The binder covers a patch of thioredoxin made mostly of loops, around the redox-active Cys-Gly-Pro-Cys motif. The patch offers a tryptophan, a largely nonpolar stretch of proline, methionine and phenylalanine side chains, and backbone groups available for hydrogen bonding.

Thioredoxin sequence: MAIVKATDQSFSAETSEGVVLADFWAPWCGPCKMIAPVLEELDQEMGDKLKIVKIDVDENQETAGKYGVMSIPTLLVLKDGEVVETSVGFKPKEALQELVNKHL

Starting minibinder, 72 residues: DELLKRRLLRRELRRLKREMRRIFRRAKRKGLFESKFEIRTYRNILENFSEDEYDENFVLNYLFFRRKYANQ

Predicted starting complex, target first:
């Protein structure tokens, strides 16, 4: 499944079903850019078990507030629309995979 | 000795934090940040950092931040 670009208008719908990893990022954020290739690897390895959603917090200024995201990078694991994990800061692939696996 | 290594690391981390805070204040005063979210992100990093243990995320953020703003 391709990684989905979400907006303030689409985030709730894009994260409402299944296990979703949501990446809050911005272009100025160096560590956020290090996460991008990690997400591509997870997407390839986990297939339909995991949906990955990315949202740019500078272009979409409402969603970070709604979910209490105070800094980036921040990744949320959502299960059927409910936040079940919060990961602040850079994490390697294995750590993110472990967080996601807890909810499959 | 593990106690000595921990004390040296804490001292180095305090130095990095002080440098990052100094550069942050200057960059903010000069209006160099790209958005209010960037300011909030770096403020949170500085406020939540503990020198009592190694924090890879702080060091990573410090390195990117210093690269971008130290010579401004």
């Amino acid at each position: 499944m391709a990684i989905v670009k979400a907006t303030d208008q689409s985030f709730s719908a894009e994260t409402s079903e299944g296990v979703v990893l949501a990446d809050f990022w911005a272009p100025w954020c160096g560590p956020c850019k290090m996460i991008a290739p990690v997400l591509e690897e997870l997407d390839q390895e986990m297939g339909d078990k995991l949906k990955i959603v990315k949202i740019d917090v500078d272009e979409n200024q409402e969603t970070a507030g709604k979910y209490g995201v105070m800094s980036i990078p921040t990744l949320l694991v959502l299960k059927d629309g409910e936040v079940v994990e919060t990961s602040v800061g850079f994490k390697p692939k294995e750590a993110l995979q472990e967080l996601v696996n807890k909810h499959l | 000795d593990e106690l000595l290594k921990r004390r040296l690391l804490r001292r180095e981390l305090r130095r990095l934090k002080r440098e990052m805070r100094r550069i942050f204040r200057r960059a903010k005063r000069k209006g160099l940040f790209e958005s209010k979210f960037e300011i909030r992100t770096y403020r949170n990093i500085l406020e939540n950092f503990s020198e009592d243990e190694y924090d890879e995320n702080f060091v990573l953020n410090y390195l990117f931040f210093r690269r971008k703003y130290a010579n401004q």

The binder's second helix lies against target Trp28 and the loop from Met70 to Ile72, while its third helix covers target Gly30, Pro31, Met34, Gly89 and Phe90. All structures and outcomes here are computed, and none has been checked by experiment. Each candidate is made from the parent, the best design so far, and compared with it.

## Candidate 1: N44L

Binder Asn44, in the second helix, hydrogen bonds to the backbone of target Met70. Replacing it with leucine is expected to reduce affinity, and the mutation is dropped. The candidate cannot be placed reliably on the target. Leucine's side chain cannot make that hydrogen bond, which may contribute.

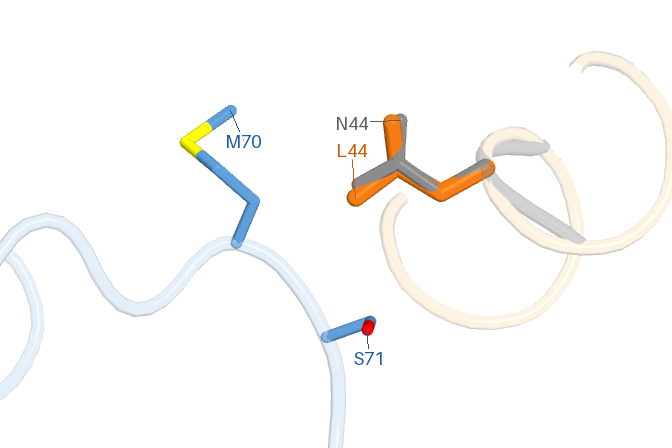
N44L is laid onto the parent's pose near target Met70 and Ser71, with the old side chain gray, the new one orange and target residues blue. The close-ups each come from a single predicted structure, whose polar contacts are dashed; the text goes by what most predictions agree on, which may be fewer bonds.

## Candidate 2: N61Q

In the third helix, binder Asn61 only grazes target Pro31. With glutamine here, the candidate ranks far higher and becomes the parent. Gln61 rests against Pro31 and hydrogen bonds to the backbone of target Ile72, although binder Asn57 loses its packing against target Phe90. The extra methylene probably lets the amide reach a partner that asparagine cannot.

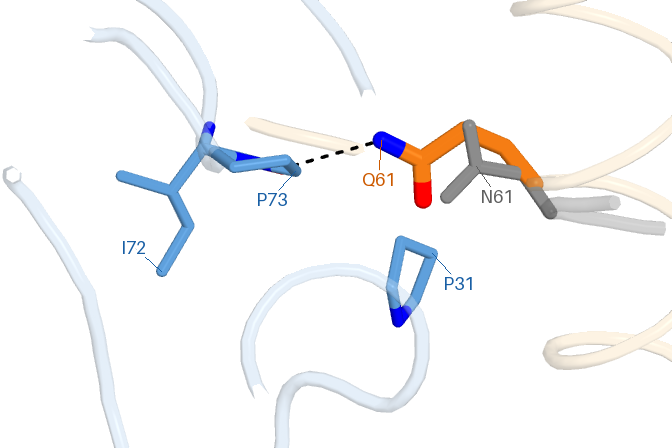
N61Q is shown with target Pro31, Ile72 and Pro73.

## Candidate 3: Y42F and Q61G

Y42F takes the hydroxyl from a second-helix tyrosine that brushes target Trp28, and Q61G removes the side chain that meets target Pro31 and Ile72. The pair is predicted to be severely damaging, so the parent stays. No dependable pose emerges. Losing the glutamine's contacts is the likelier cause, and glycine also tends to destabilize helices, but neither mutation is tested alone.

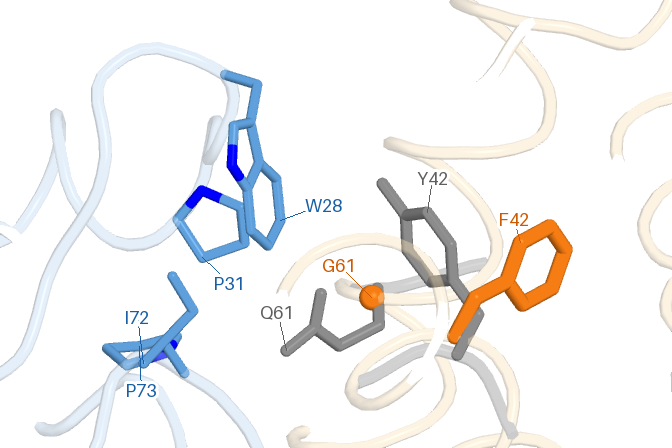
Q61G and Y42F are laid onto the parent's pose beside target Trp28, Pro31 and Ile72.

## Candidate 4: Q61R

Arginine now replaces binder Gln61, which bridges target Pro31 and the Ile72 backbone. This candidate is predicted to bind more weakly, and glutamine is kept. Arg61 still hydrogen bonds to that backbone and adds a bond to target Ser71, but no longer lies against Pro31. An extra hydrogen bond apparently does not make up for a poorer fit or the cost of partly burying a charge.

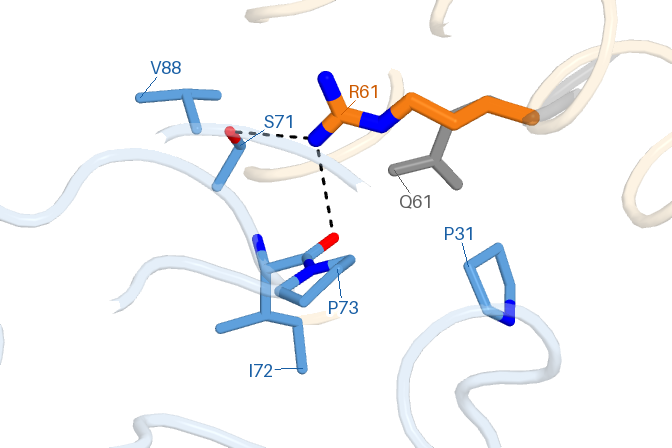
Q61R appears among target Pro31, Ser71, Ile72 and Val88.

## Candidate 5: T41H and F64Y

Binder Thr41, in the second helix, touches target Trp28 and Ser71 and hydrogen bonds to the Ile72 backbone. Binder Phe64, in the third, covers target Gly30, Pro31 and Met34. Changing them to histidine and tyrosine is expected to enhance affinity, and both mutations enter the parent.

His41 keeps threonine's contacts and also packs against Ile72, while Tyr64 has the same partners as phenylalanine. Binder Tyr42 settles onto Trp28, but binder Phe37 loses target Val69 and Ser71, and binder Arg40 loses target Met70. The histidine's added packing may explain the gain, though the two mutations are not separated.

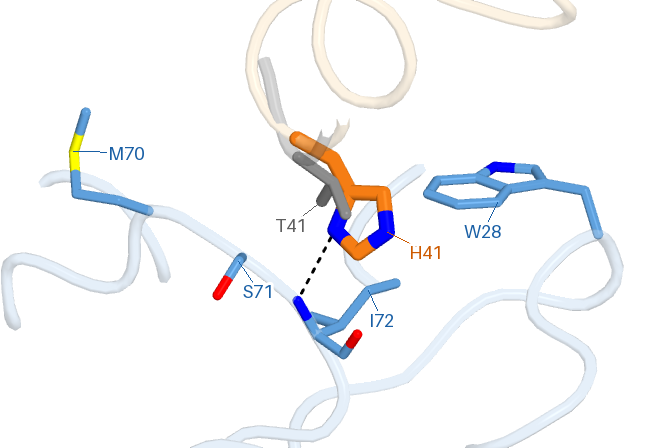
T41H is shown with target Trp28, Ser71 and Ile72.

## Candidate 6: L60W

Binder Leu60, in the third helix, sits among target Pro31, Met34 and Phe90. Tryptophan in its place is expected to hurt and is not adopted. Of the three contacts, only Met34 remains, suggesting that the indole is too bulky for the space leucine fills.

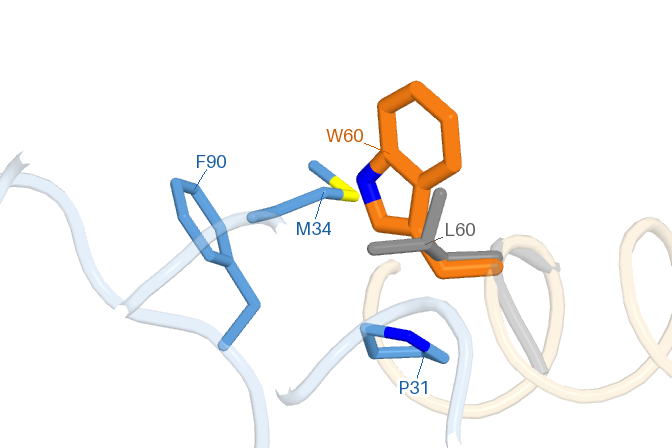
L60W faces target Pro31, Met34 and Phe90.

## Candidate 7: N44F and Y64F

In the current parent, binder Asn44 lies against target Met70, and binder Tyr64 against target Gly30, Pro31 and Met34. With phenylalanine at both positions, the candidate ranks higher and takes over as parent. Phe44 touches target Ser71 as well as Met70, and position 64 keeps its partners.

Since position 64 is back to its starting residue, T41H and N44F together account for the advance over candidate 2. A flat ring may cover the Met70 loop better than leucine does, but N44L comes from a different parent, so the comparison is loose.

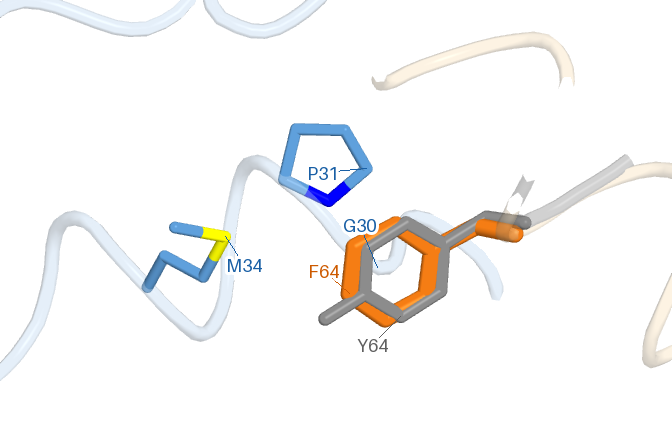
Y64F is drawn beside target Gly30, Pro31 and Met34.

## Candidate 8: R40W and H41Y

Two large aromatics enter the second helix. Tryptophan replaces Arg40, which scarcely reaches target Met70, and tyrosine replaces His41, which meets target Trp28, Ser71 and Ile72. The candidate ranks far lower and is set aside.

Trp40 rests on Met70, and Tyr41 keeps histidine's contacts, including the hydrogen bond. Elsewhere, binder Phe37 trades target Ile72 for target Asp58 and Gln61, binder Phe44 loses Ser71, and binder Asn57 loses target Gly89. The added bulk may push neighbors out of position.

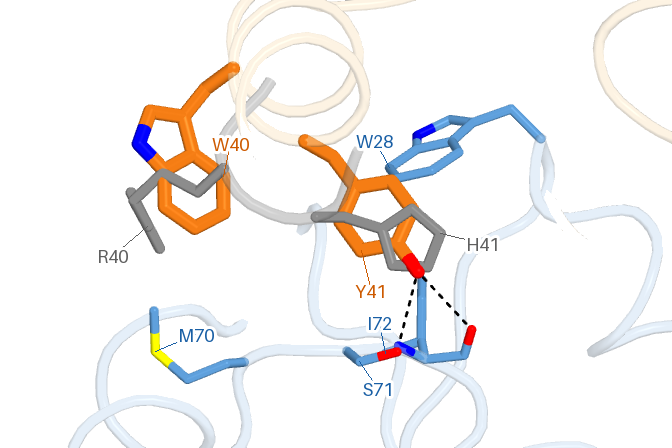
H41Y and R40W are shown with target Trp28, Met70, Ser71 and Ile72.

## Candidate 9: E38I

Binder Glu38, in the second helix, leans on target Trp28. Isoleucine here is expected to reduce affinity, so glutamate stays. Ile38 still touches Trp28, but binder Glu34 no longer does, and binder Asn57 loses target Gly89. The branched side chain may shift the binder slightly, offsetting any benefit of being more hydrophobic.

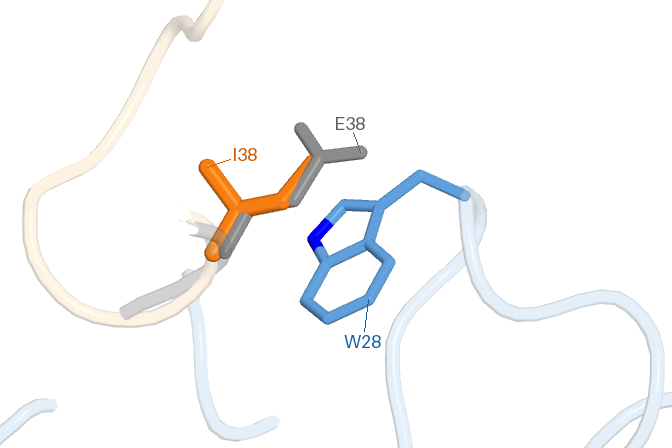
E38I sits next to target Trp28.

## Candidate 10: R40V and F64D

Valine replaces binder Arg40, at the fringe of target Met70, and aspartate replaces binder Phe64, over target Gly30, Pro31 and Met34. Weaker binding is predicted, and neither mutation is kept.

Val40 touches Met70, while Asp64 hydrogen bonds to the Gly30 backbone and retains Pro31 but loses Met34. Binder Phe37 gains target Val69 and Met70, and binder Lys68 bonds to the backbone of target Trp28. Swapping a ring for a charge on a nonpolar surface plausibly outweighs these additions, though valine may share the blame.

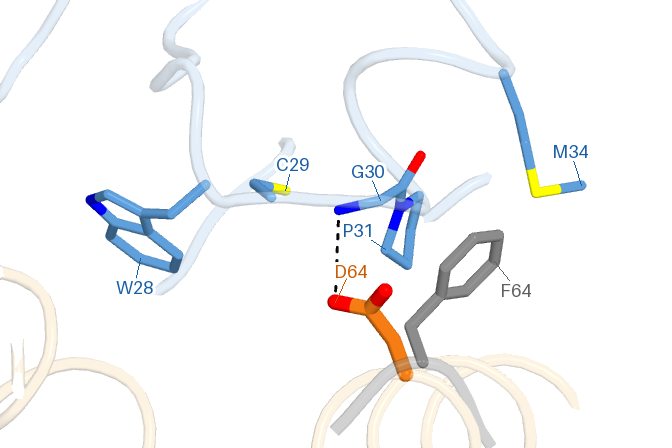
F64D appears with target Trp28, Gly30, Pro31 and Met34.

## Candidate 11: H41I

Binder His41 contacts target Trp28, Ser71 and Ile72 and hydrogen bonds to the Ile72 backbone. Mutating it to isoleucine is predicted to be highly damaging, so histidine remains. The candidate's position on the target is uncertain. Threonine, histidine and tyrosine all make the backbone bond, and isoleucine's side chain cannot. That bond probably matters, although candidate 8 suggests it is not sufficient.

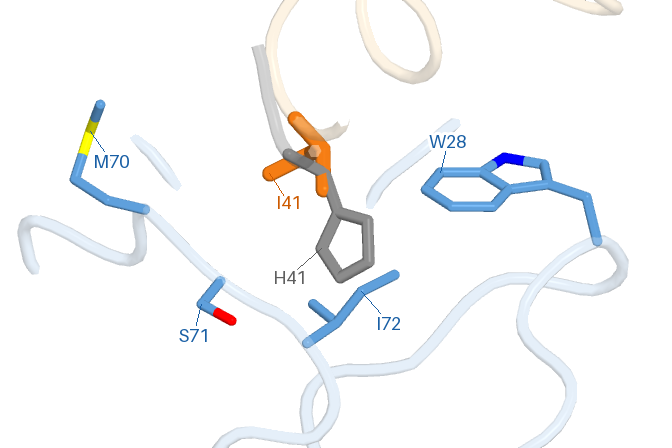
H41I is shown near target Trp28, Ser71 and Ile72.

## Candidate 12: R21E and F37M

Binder Arg21, in the first helix, has no lasting contact with the target, whereas binder Phe37, in the second, touches target Trp28, Val57 and Ile72. Glutamate and methionine at these positions are predicted to be tolerated: the rank is about the same, and the parent is retained.

Glu21 likewise finds no steady partner. Met37 lies against target Val57, Asp58 and Gln61, and binder Tyr42 loses Trp28. A flexible nonpolar side chain seems able to find comparable packing here.

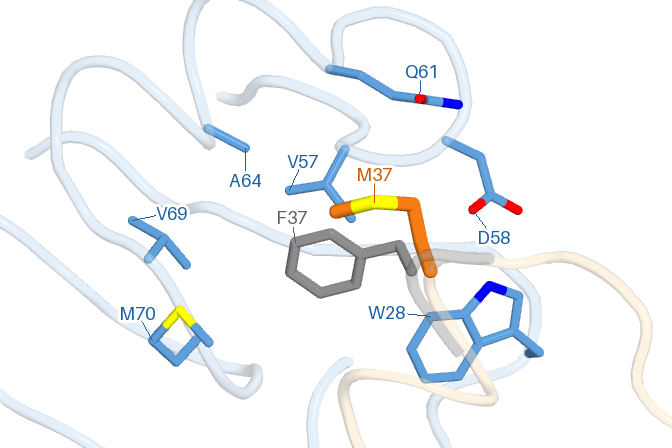
F37M is drawn among target Trp28, Val57, Asp58 and Gln61.

## Candidate 13: S35K and E38W

Binder Ser35, in the loop before the second helix, hydrogen bonds to target Asp58, and binder Glu38 touches target Trp28. Substituting lysine and tryptophan is expected to reduce affinity sharply, and the pair is discarded.

Lys35 forms a salt bridge with Asp58, bonds to its backbone and touches target Gln61. Trp38 contacts target Trp28, Val57, Asp58 and Ile72, with a hydrogen bond to Asp58. Despite further gains elsewhere, binder Glu34 and Phe37 lose Trp28, and binder Leu60 loses target Phe90. The new contacts may come at the expense of better ones.

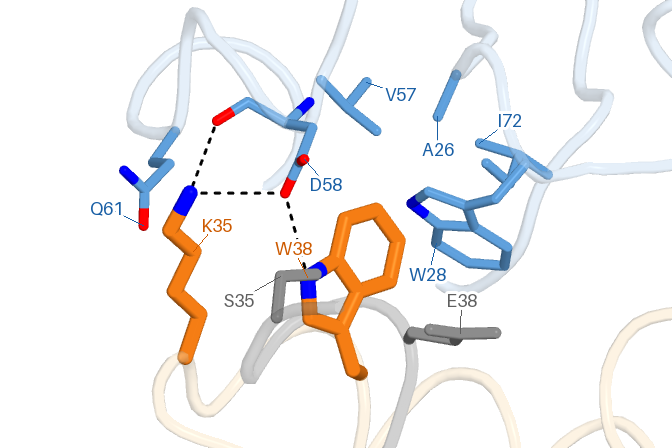
E38W and S35K are shown with target Trp28, Val57, Asp58, Gln61 and Ile72.

## Candidate 14: E34L and N57D

The binder's loop residue Glu34 rests on target Trp28. Its third-helix Asn57 touches target Gly89 and hydrogen bonds to the Phe90 backbone. With leucine and aspartate in their places, the candidate ranks lower and the parent stands.

Leu34 makes no stable contact. Asp57 preserves asparagine's interactions and, along with binder Glu56, gains packing against Phe90. The cost could come from the lost Trp28 contact or from the new charge near the target backbone.

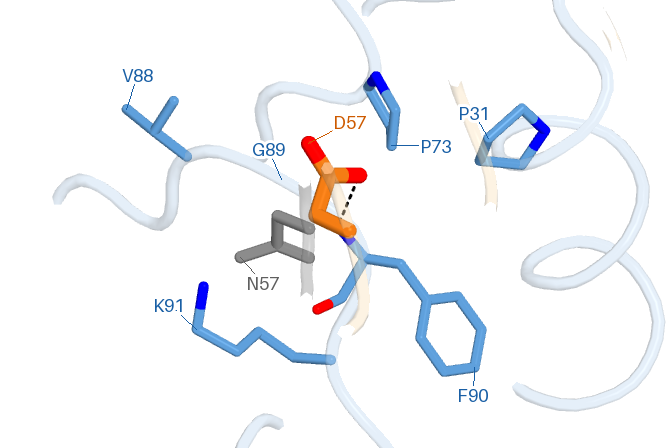
N57D lies beside target Gly89, Phe90 and Lys91.

## Candidate 15: E34F and E38K

Binder Glu34 and Glu38, both touching target Trp28, become phenylalanine and lysine. The combination is expected to hurt and is not carried forward. Lys38 stays on Trp28, Phe34 has no steady partner, and binder Phe37 gains target Ala64 and Ser71. Again a nonpolar residue at 34 fails to hold Trp28, though the charge reversal at 38 could also matter.

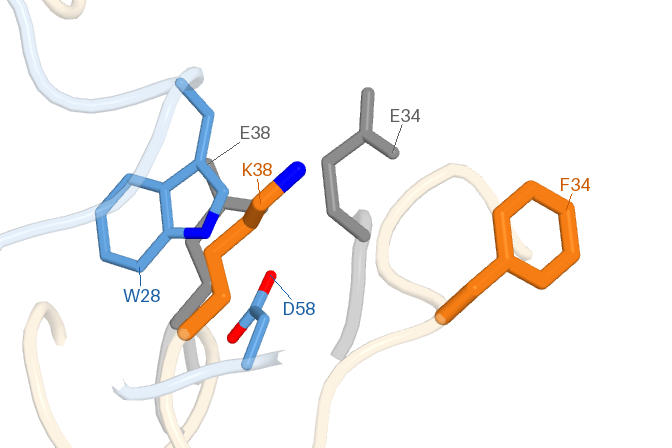
E38K and E34F appear with target Trp28 and Asp58.

## Candidate 16: E38W and N57V

Tryptophan replaces binder Glu38 beside target Trp28, and valine replaces binder Asn57, which meets target Gly89 and bonds to the Phe90 backbone. The candidate is predicted to bind much more weakly, leaving the parent unchanged. Without a trustworthy pose, contacts cannot explain the result. Valine lacks a hydrogen-bonding side chain, and both candidates carrying E38W fall steeply, so either mutation could be responsible.

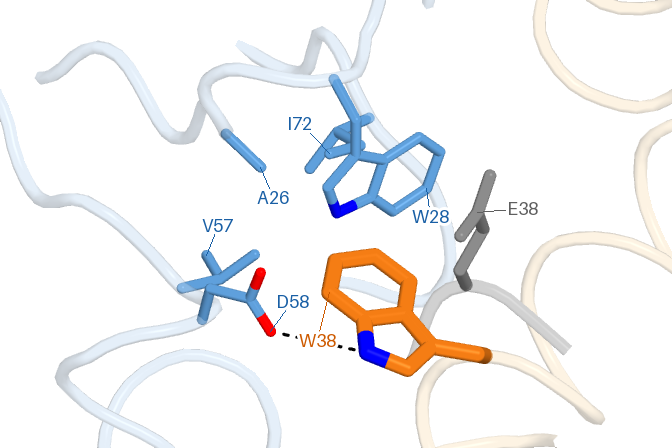
E38W is shown near target Trp28, Val57, Asp58 and Ile72.

## What the predictions favor

The best design overall is candidate 7, which carries T41H, N44F and N61Q. It ranks far higher than the start, and its interface is predicted with confidence.

Its sequence: DELLKRRLLRRELRRLKREMRRIFRRAKRKGLFESKFEIRHYRFILENFSEDEYDENFVLQYLFFRRKYANQ

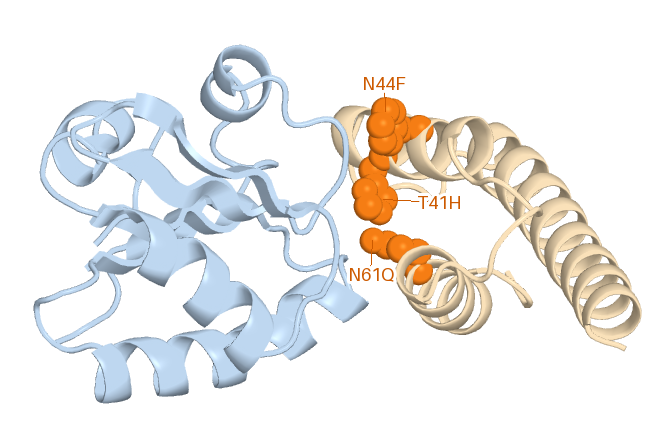
The final complex has thioredoxin in pale blue and the binder in pale orange, with the side chains changed by T41H, N44F and N61Q as orange spheres.

The predictions favor a binder that reaches thioredoxin's exposed backbone with polar side chains of the right length. Binder Gln61 and His41 both hydrogen bond to the backbone of target Ile72, and binder Asn57 to that of target Phe90. The evidence is clearest at 61, where glutamine outranks both shorter asparagine and longer, charged arginine.

Around these bonds, the preferred packing is nonpolar and closely fitted: binder Leu60 on target Met34 and Phe90, an aromatic ring at 64 over target Gly30, Pro31 and Met34, and binder Phe44 on target Met70 and Ser71. Target Trp28 is surrounded by binder Glu34, Phe37, Glu38, His41 and Tyr42, with methionine apparently acceptable at 37, while the small binder Ser35 bonds to target Asp58.

Single mutations argue against isoleucine at 38 or 41, leucine at 44 and tryptophan at 60. Paired mutations, with less certainty, argue against glycine at 61, aspartate at 64, nonpolar residues at 34, replacing Asn57, and added bulk at 35, 38, 40 or 41. On this surface, new contacts are seldom predicted to pay when they displace the packing around Trp28, Pro31 and Met34.